# Nanobody mutations against MraZ

The starting design is a nanobody that sits against the transcriptional regulator MraZ from Actinomycetota, using all three CDR loops and part of its framework.

Target: MVIAGGRWCPLPSRVETGYQDGDHVFVGVHERQLDPKGRLALPAAFRPRLEPRCYLAFGQDMCVDVLSAEAFEAEAAEVLAKVRRGEMDRNQMRALASNMVEVSIDAQGRINIEEQLRAYAGLSLNSKVVVSGAFDRVEIWEPLRFGRINTKGTVQIAGADA

Starting design: QVQLQESGGGLVQAGGSLRLSCAASGSTFSIDTYGWYRQAPGKEREFVAAISSDGSTYYRDSVKGRFTISRDNAKNTVYLQMNSLKPEDTAVYYCAADVELGKISYVYWGQGTQVTVSS

The two are predicted to dock like this:
Amino acid sequence: MVIAGGRWCPLPSRVETGYQDGDHVFVGVHERQLDPKGRLALPAAFRPRLEPRCYLAFGQDMCVDVLSAEAFEAEAAEVLAKVRRGEMDRNQMRALASNMVEVSIDAQGRINIEEQLRAYAGLSLNSKVVVSGAFDRVEIWEPLRFGRINTKGTVQIAGADA
Amino acid sequence: QVQLQESGGGLVQAGGSLRLSCAASGSTFSIDTYGWYRQAPGKEREFVAAISSDGSTYYRDSVKGRFTISRDNAKNTVYLQMNSLKPEDTAVYYCAADVELGKISYVYWGQGTQVTVSS
Repeated sequence: MVIAGGRWCPLPSRVETGYQDGDHVFVGVHERQLDPKGRLALPAAFRPRLEPRCYLAFGQDMCVDVLSAEAFEAEAAEVLAKVRRGEMDRNQMRALASNMVEVSIDAQGRINIEEQLRAYAGLSLNSKVVVSGAFDRVEIWEPLRFGRINTKGTVQIAGADA
Repeated sequence: QVQLQESGGGLVQAGGSLRLSCAASGSTFSIDTYGWYRQAPGKEREFVAAISSDGSTYYRDSVKGRFTISRDNAKNTVYLQMNSLKPEDTAVYYCAADVELGKISYVYWGQGTQVTVSS
């Protein structure tokens, strides 16, 4: 990763948006509260690229992934290409398609996280969650789990085995 | 494509032990993370324990020290050893397996096995 190389430093061009068209990266860590109905207010920084609807999926290491419609369409195209090339069968494709949940972002910028996704990711109603940019997606984490994953990544970058 | 079959549930007295097993079959994918979840009547399904491919384990606070998750990758099987069982552990226990397919993960769920802890 090149931090000082200017690739994801604040860019001088396109200052009115902060990013150029087609360069959708999510960065930053935010704390939010799940409400009693399982709704979560998305950070304002993430909303423009996720509105009016986004896709929720089971994330690696037991988080919830939030994909923009553009990112979802790109992944769907890759899955279909794999099926056409014989690298994935159609039953696997159907399983993947049924495992994604489209959600609308309401007028208050909230998404609903259904029970099965909450259980998977260890998210309790009325509790704090971590909403983290992960470049090509947003991730929603249980806070202690996020802390363990973040510590593990820091150790790996430093060149020590965790 | 992946089928998960739980076993080992049953009726046990408070303070007793059970060992749940969940065997994965039919997979051409590597399973990254196994998890155990439970659902009591009238309640939402809740996380119990998980074990990732690097051996990292995660537990719900109320089961730490009593439950142990382990996996046998050669058998594509995950286990949950449940000791010092309490009536509040009564639930249907579900196995889950996370498989990565490119940039999208897919989670397979088992049918569930009943655990009943009597006082």

Binder CDR3 lies across target F58, A95, L96, M100 and Y120. CDR2 meets target M62 and the helix carrying R145 and R148, while the framework rests beside target E115 and A119. Numbering is sequential along each chain, and all mutations are in the binder. Every structure and outcome here is computed, with no experimental check.

## Trial 1: V107→M

Should I expect V107→M to leave binding intact, or change it?

Prediction: Change it, much for the worse. V107 in CDR3 nestles against target F58 and Y120, and with methionine the binder has no reliable placement. The longer side chain may not fit beside these rings.

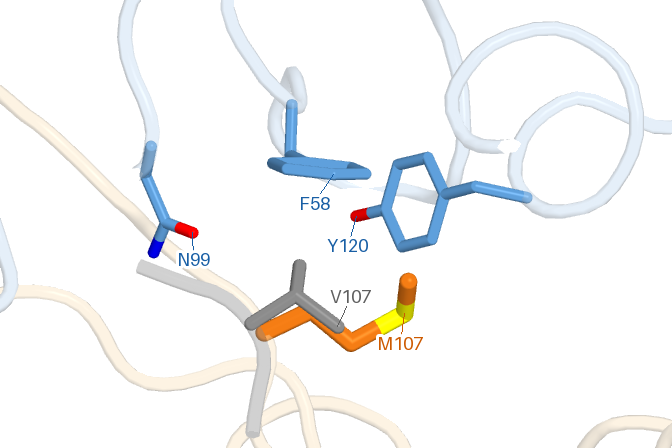
V107→M near target F58, N99 and Y120, with the old side chain gray, the new one orange and target residues blue. Here and below, any dashes link polar atoms that lie close in one sampled model; the text follows the consensus of the predictions, so the two can differ.

## Trial 2: T28→Q

True or false: with T28→Q, the binder no longer binds as well as the starting design.

Prediction: True, it binds less well. T28 in CDR1 only grazes target Q92, and the variant's position is uncertain, so the contacts do not explain the loss.

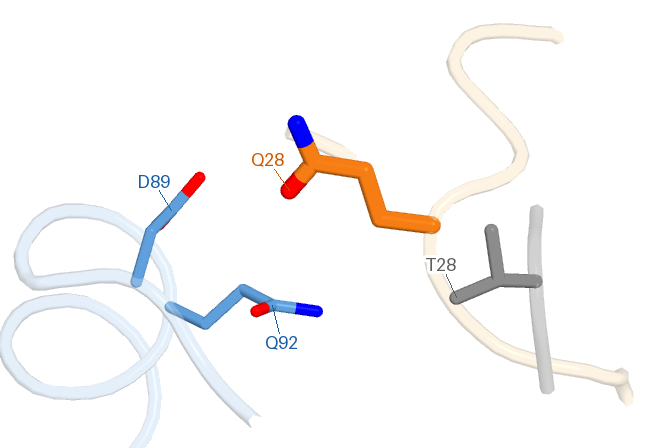
T28→Q near target D89 and Q92.

## Trial 3: S56→I/Y106→R

Is S56→I/Y106→R likely to make the binder stickier?

Prediction: No, likely far less sticky. S56 in CDR2 hardly reaches target K152, whereas Y106 in CDR3 lies against target A95, L96 and N99. The variant has no convincing fit. A charge may suit that largely nonpolar patch poorly, but either mutation could be responsible.

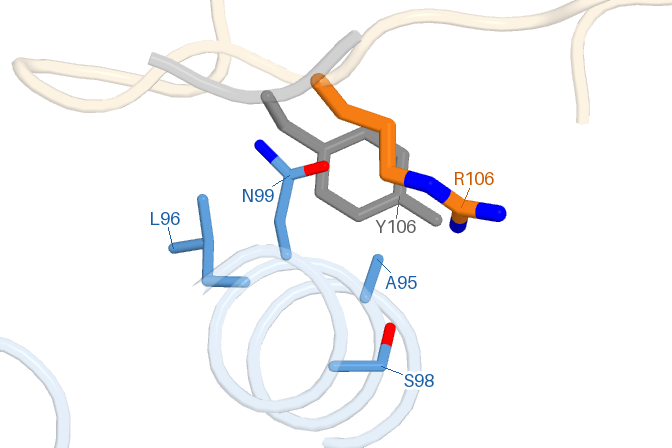
Y106→R near target A95, L96, S98 and N99.

## Trial 4: Y58→S

Should Y58→S be considered a downgrade from the starting design?

Prediction: Yes, a large downgrade. Y58 in CDR2 rests on target M62, R145 and R148. Serine is probably too small to span them, and no clear binding position emerges.

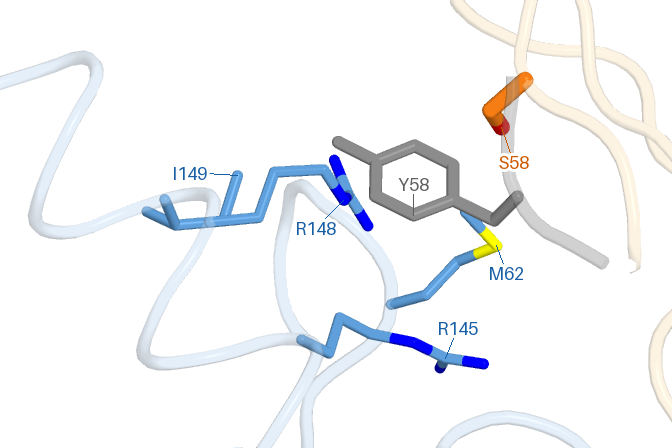
Y58→S near target M62, R145, R148 and I149.

## Trial 5: I104→G

Should I expect I104→G to preserve binding, or change it?

Prediction: Change it, greatly for the worse. I104 in CDR3 tucks against target E75, L96 and M100. Glycine removes the side chain, presumably giving up hydrophobic packing and loosening the loop, and the binder's placement becomes doubtful.

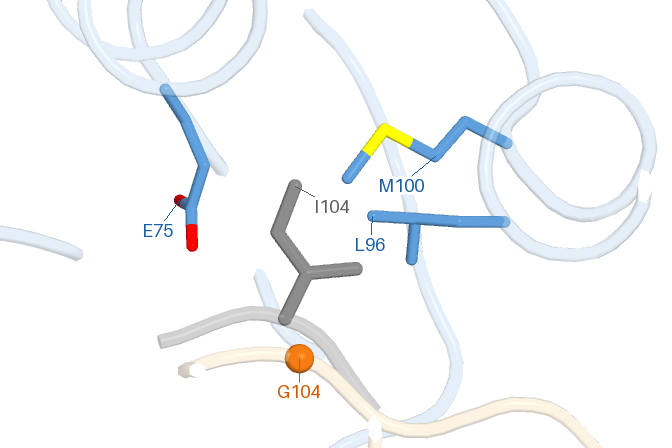
I104→G near target E75, L96 and M100.

## Trial 6: Y106→T

True or false: Y106→T weakens binding relative to the starting design.

Prediction: False; it binds about as well. Threonine keeps tyrosine's contacts with target A95 and N99 and hydrogen-bonds to the L96 backbone, suggesting that the ring is dispensable. The mutation is not carried forward.

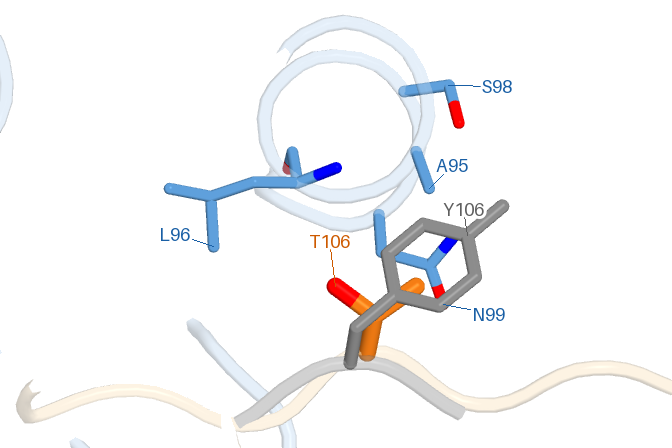
Y106→T near target A95, L96, S98 and N99.

## Trial 7: Y106→Q

Is Y106→Q likely to make the binder stickier?

Prediction: No, likely less sticky. Tyrosine's fit against target A95, L96 and N99 gives way to an uncertain arrangement. Glutamine's flexible, polar side chain may cover this patch less well than tyrosine or compact threonine.

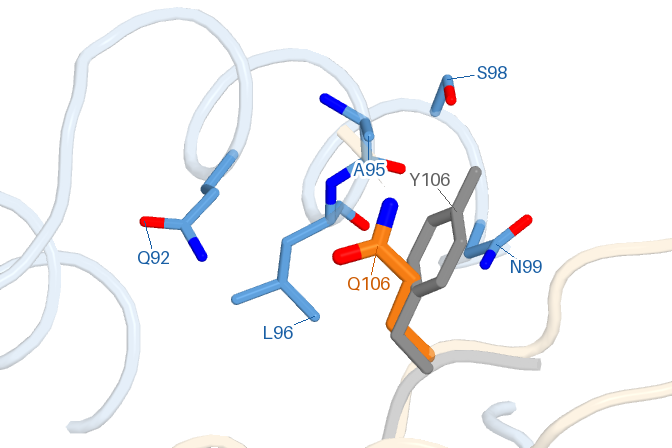
Y106→Q near target Q92, A95, L96, S98 and N99.

## Trial 8: Y58→T/Y106→D

Does Y58→T/Y106→D count as a downgrade?

Prediction: Yes, a severe one. The binder loses one ring from target M62, R145 and R148 and another from target A95, L96 and N99, and cannot be placed reliably. Each mutation's share of the loss is unknown.

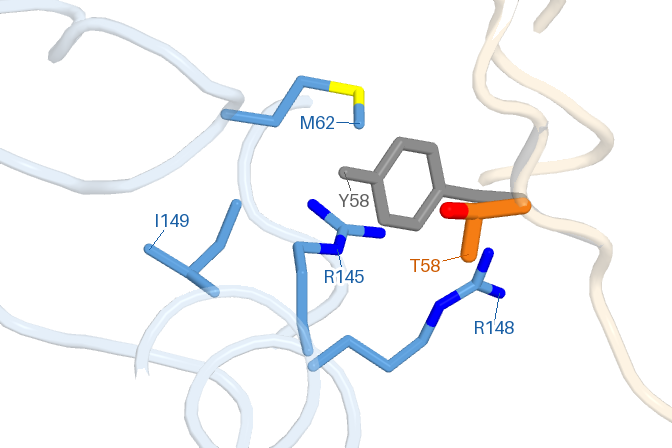
Y58→T, laid onto the earlier design's pose, near target M62, R145, R148 and I149.

## Trial 9: K103→V/V107→M

Should I expect K103→V/V107→M to leave binding intact, or change it?

Prediction: Change it, much for the worse. Valine cannot keep the salt bridge from K103 in CDR3 to target D136, and no dependable fit emerges. However, V107→M, beside target F58 and Y120, is very damaging alone, so the cost of K103→V is unclear.

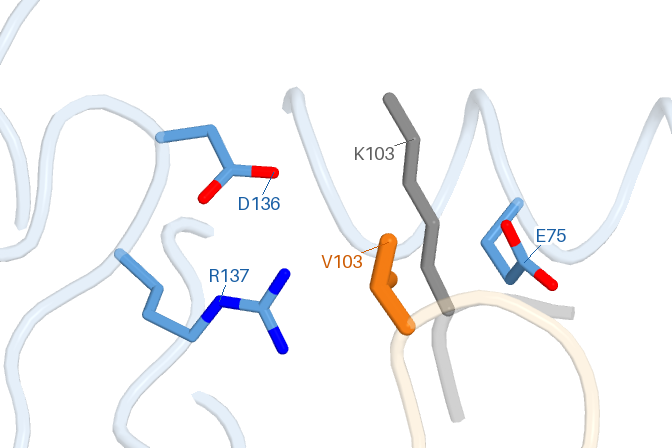
K103→V near target E75, D136 and R137.

## Trial 10: Y106→L

True or false: with Y106→L, the binder no longer binds as well as the starting design.

Prediction: False; it binds better. Like tyrosine, leucine touches target A95, L96 and N99, perhaps fitting this helix more snugly. Target N99 now hydrogen-bonds to the binder backbone at V107 instead of S105. This becomes the best design so far.

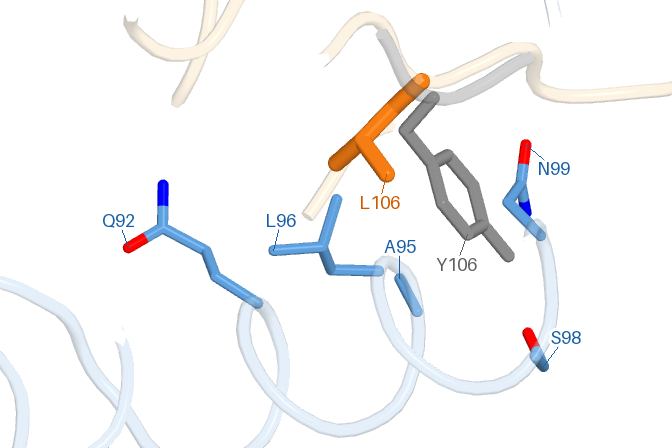
Y106→L near target Q92, A95, L96, S98 and N99.

## Trial 11: K103→R

Is K103→R likely to make the best design so far stickier?

Prediction: No, likely unchanged. Where lysine leans on target E75, arginine forms salt bridges with E75 and D136. It also brings positive charge close to target R137, which may cancel the benefit. Lysine stays.

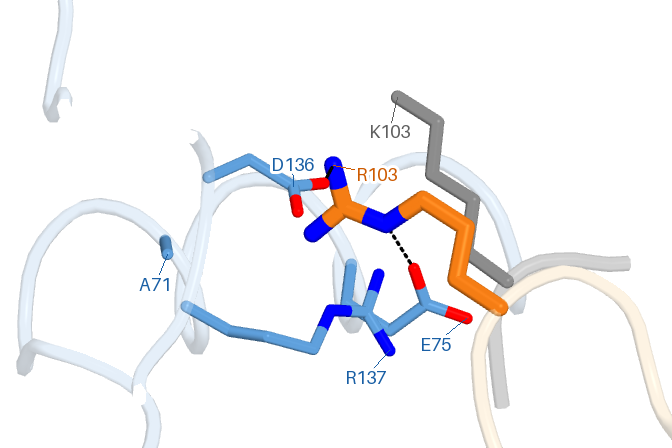
K103→R near target A71, E75, D136 and R137.

## Trial 12: L101→R/Y108→F

Should L101→R/Y108→F be considered a downgrade from the best design so far?

Prediction: Yes, a downgrade. In CDR3, L101 brushes target M88 and Q92, and Y108 brushes target A95. Arginine settles against M88, while phenylalanine makes no lasting contact. These small shifts do not clearly explain the loss, and neither mutation is kept.

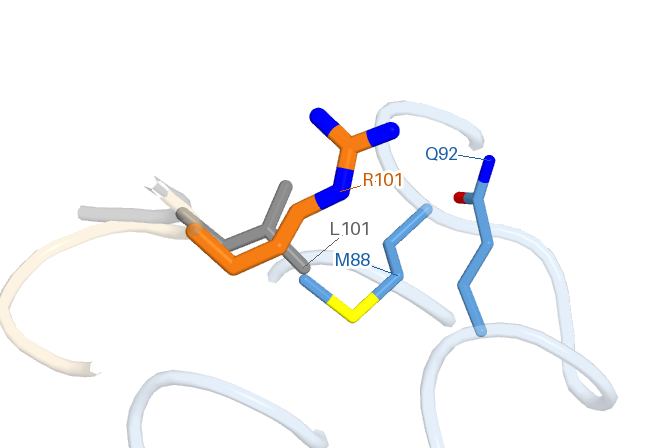
L101→R near target M88 and Q92.

## Trial 13: I104→F

Should I expect I104→F to leave binding as it is, or change it?

Prediction: Change it, for the better. Phenylalanine keeps isoleucine's contacts with target E75, L96 and M100, probably filling the space more fully. Binder K103 also gains a salt bridge to target E75. The mutation is kept alongside Y106→L.

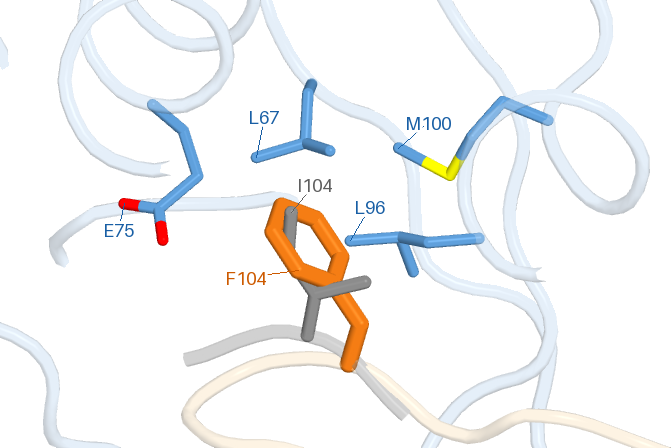
I104→F near target L67, E75, L96 and M100.

## Trial 14: E100→K/L106→V

True or false: with E100→K/L106→V, binding falls below that of the best design so far.

Prediction: False; it binds better. K100 in CDR3 still lies against target Q60, without glutamate's hydrogen bond, and V106 keeps target A95 and L96 but loses N99. The binder's G102 backbone now bonds to target Q60, and its F104 reaches target L67. The loop may be seated better, though neither mutation can be credited alone. Both carry forward.

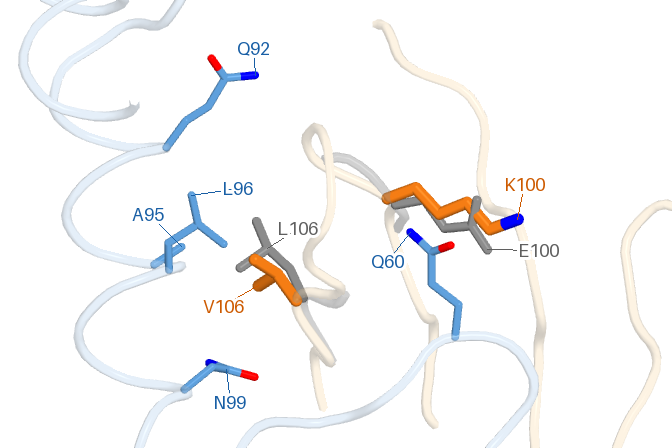
E100→K/L106→V near target Q60, Q92, A95, L96 and N99.

## Trial 15: D98→A/S105→A

Is D98→A/S105→A likely to make the best design so far stickier?

Prediction: Yes, likely stickier. In CDR3, A98 gives up aspartate's hydrogen bond to target Y120. A105 keeps serine's contact with target F58 and adds a hydrogen bond between their backbones. Closer pairing with that strand may help, but the two mutations' effects cannot be separated. Both are kept.

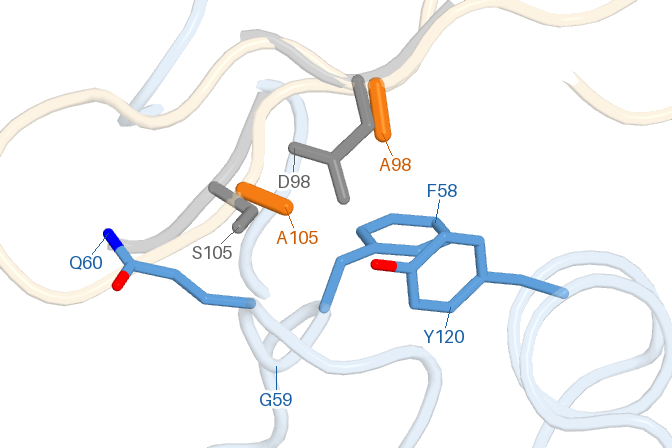
D98→A/S105→A near target F58, G59, Q60 and Y120.

## Which design comes out best?

The best design carries D98→A/E100→K/I104→F/S105→A/Y106→V, all in CDR3. It is predicted to bind far better than the start, with a confidently modelled interface.

Final design: QVQLQESGGGLVQAGGSLRLSCAASGSTFSIDTYGWYRQAPGKEREFVAAISSDGSTYYRDSVKGRFTISRDNAKNTVYLQMNSLKPEDTAVYYCAAAVKLGKFAVVYWGQGTQVTVSS

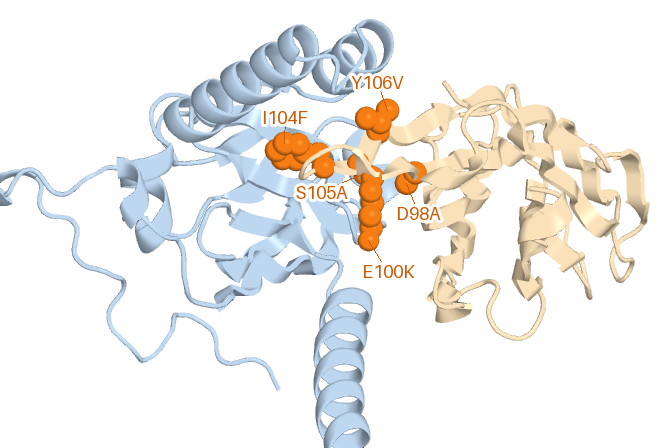
The final complex, with the target pale blue, the binder pale orange and side chains that differ from the start as orange spheres.

## What does MraZ want from a binder?

The predictions favor a largely nonpolar stretch of CDR3: phenylalanine at 104 against target L67, L96 and M100, a compact hydrophobic residue at 106 against target A95 and L96, and valine at 107 against target F58 and Y120. Leucine at 106 helps by itself, whereas binder V106 with K100, and A98 with A105, are supported only as pairs.

Around this core, they favor keeping binder Y58 against target M62, R145 and R148, and accept lysine or arginine at 103 near target E75. Backbone hydrogen bonds to target F58, Q60 and N99 appear to anchor CDR3.

They argue against glycine at 104, serine at 58, methionine at 107 and glutamine at 28 or 106. Charged residues at 106 also look best avoided, although that evidence comes only from paired mutations.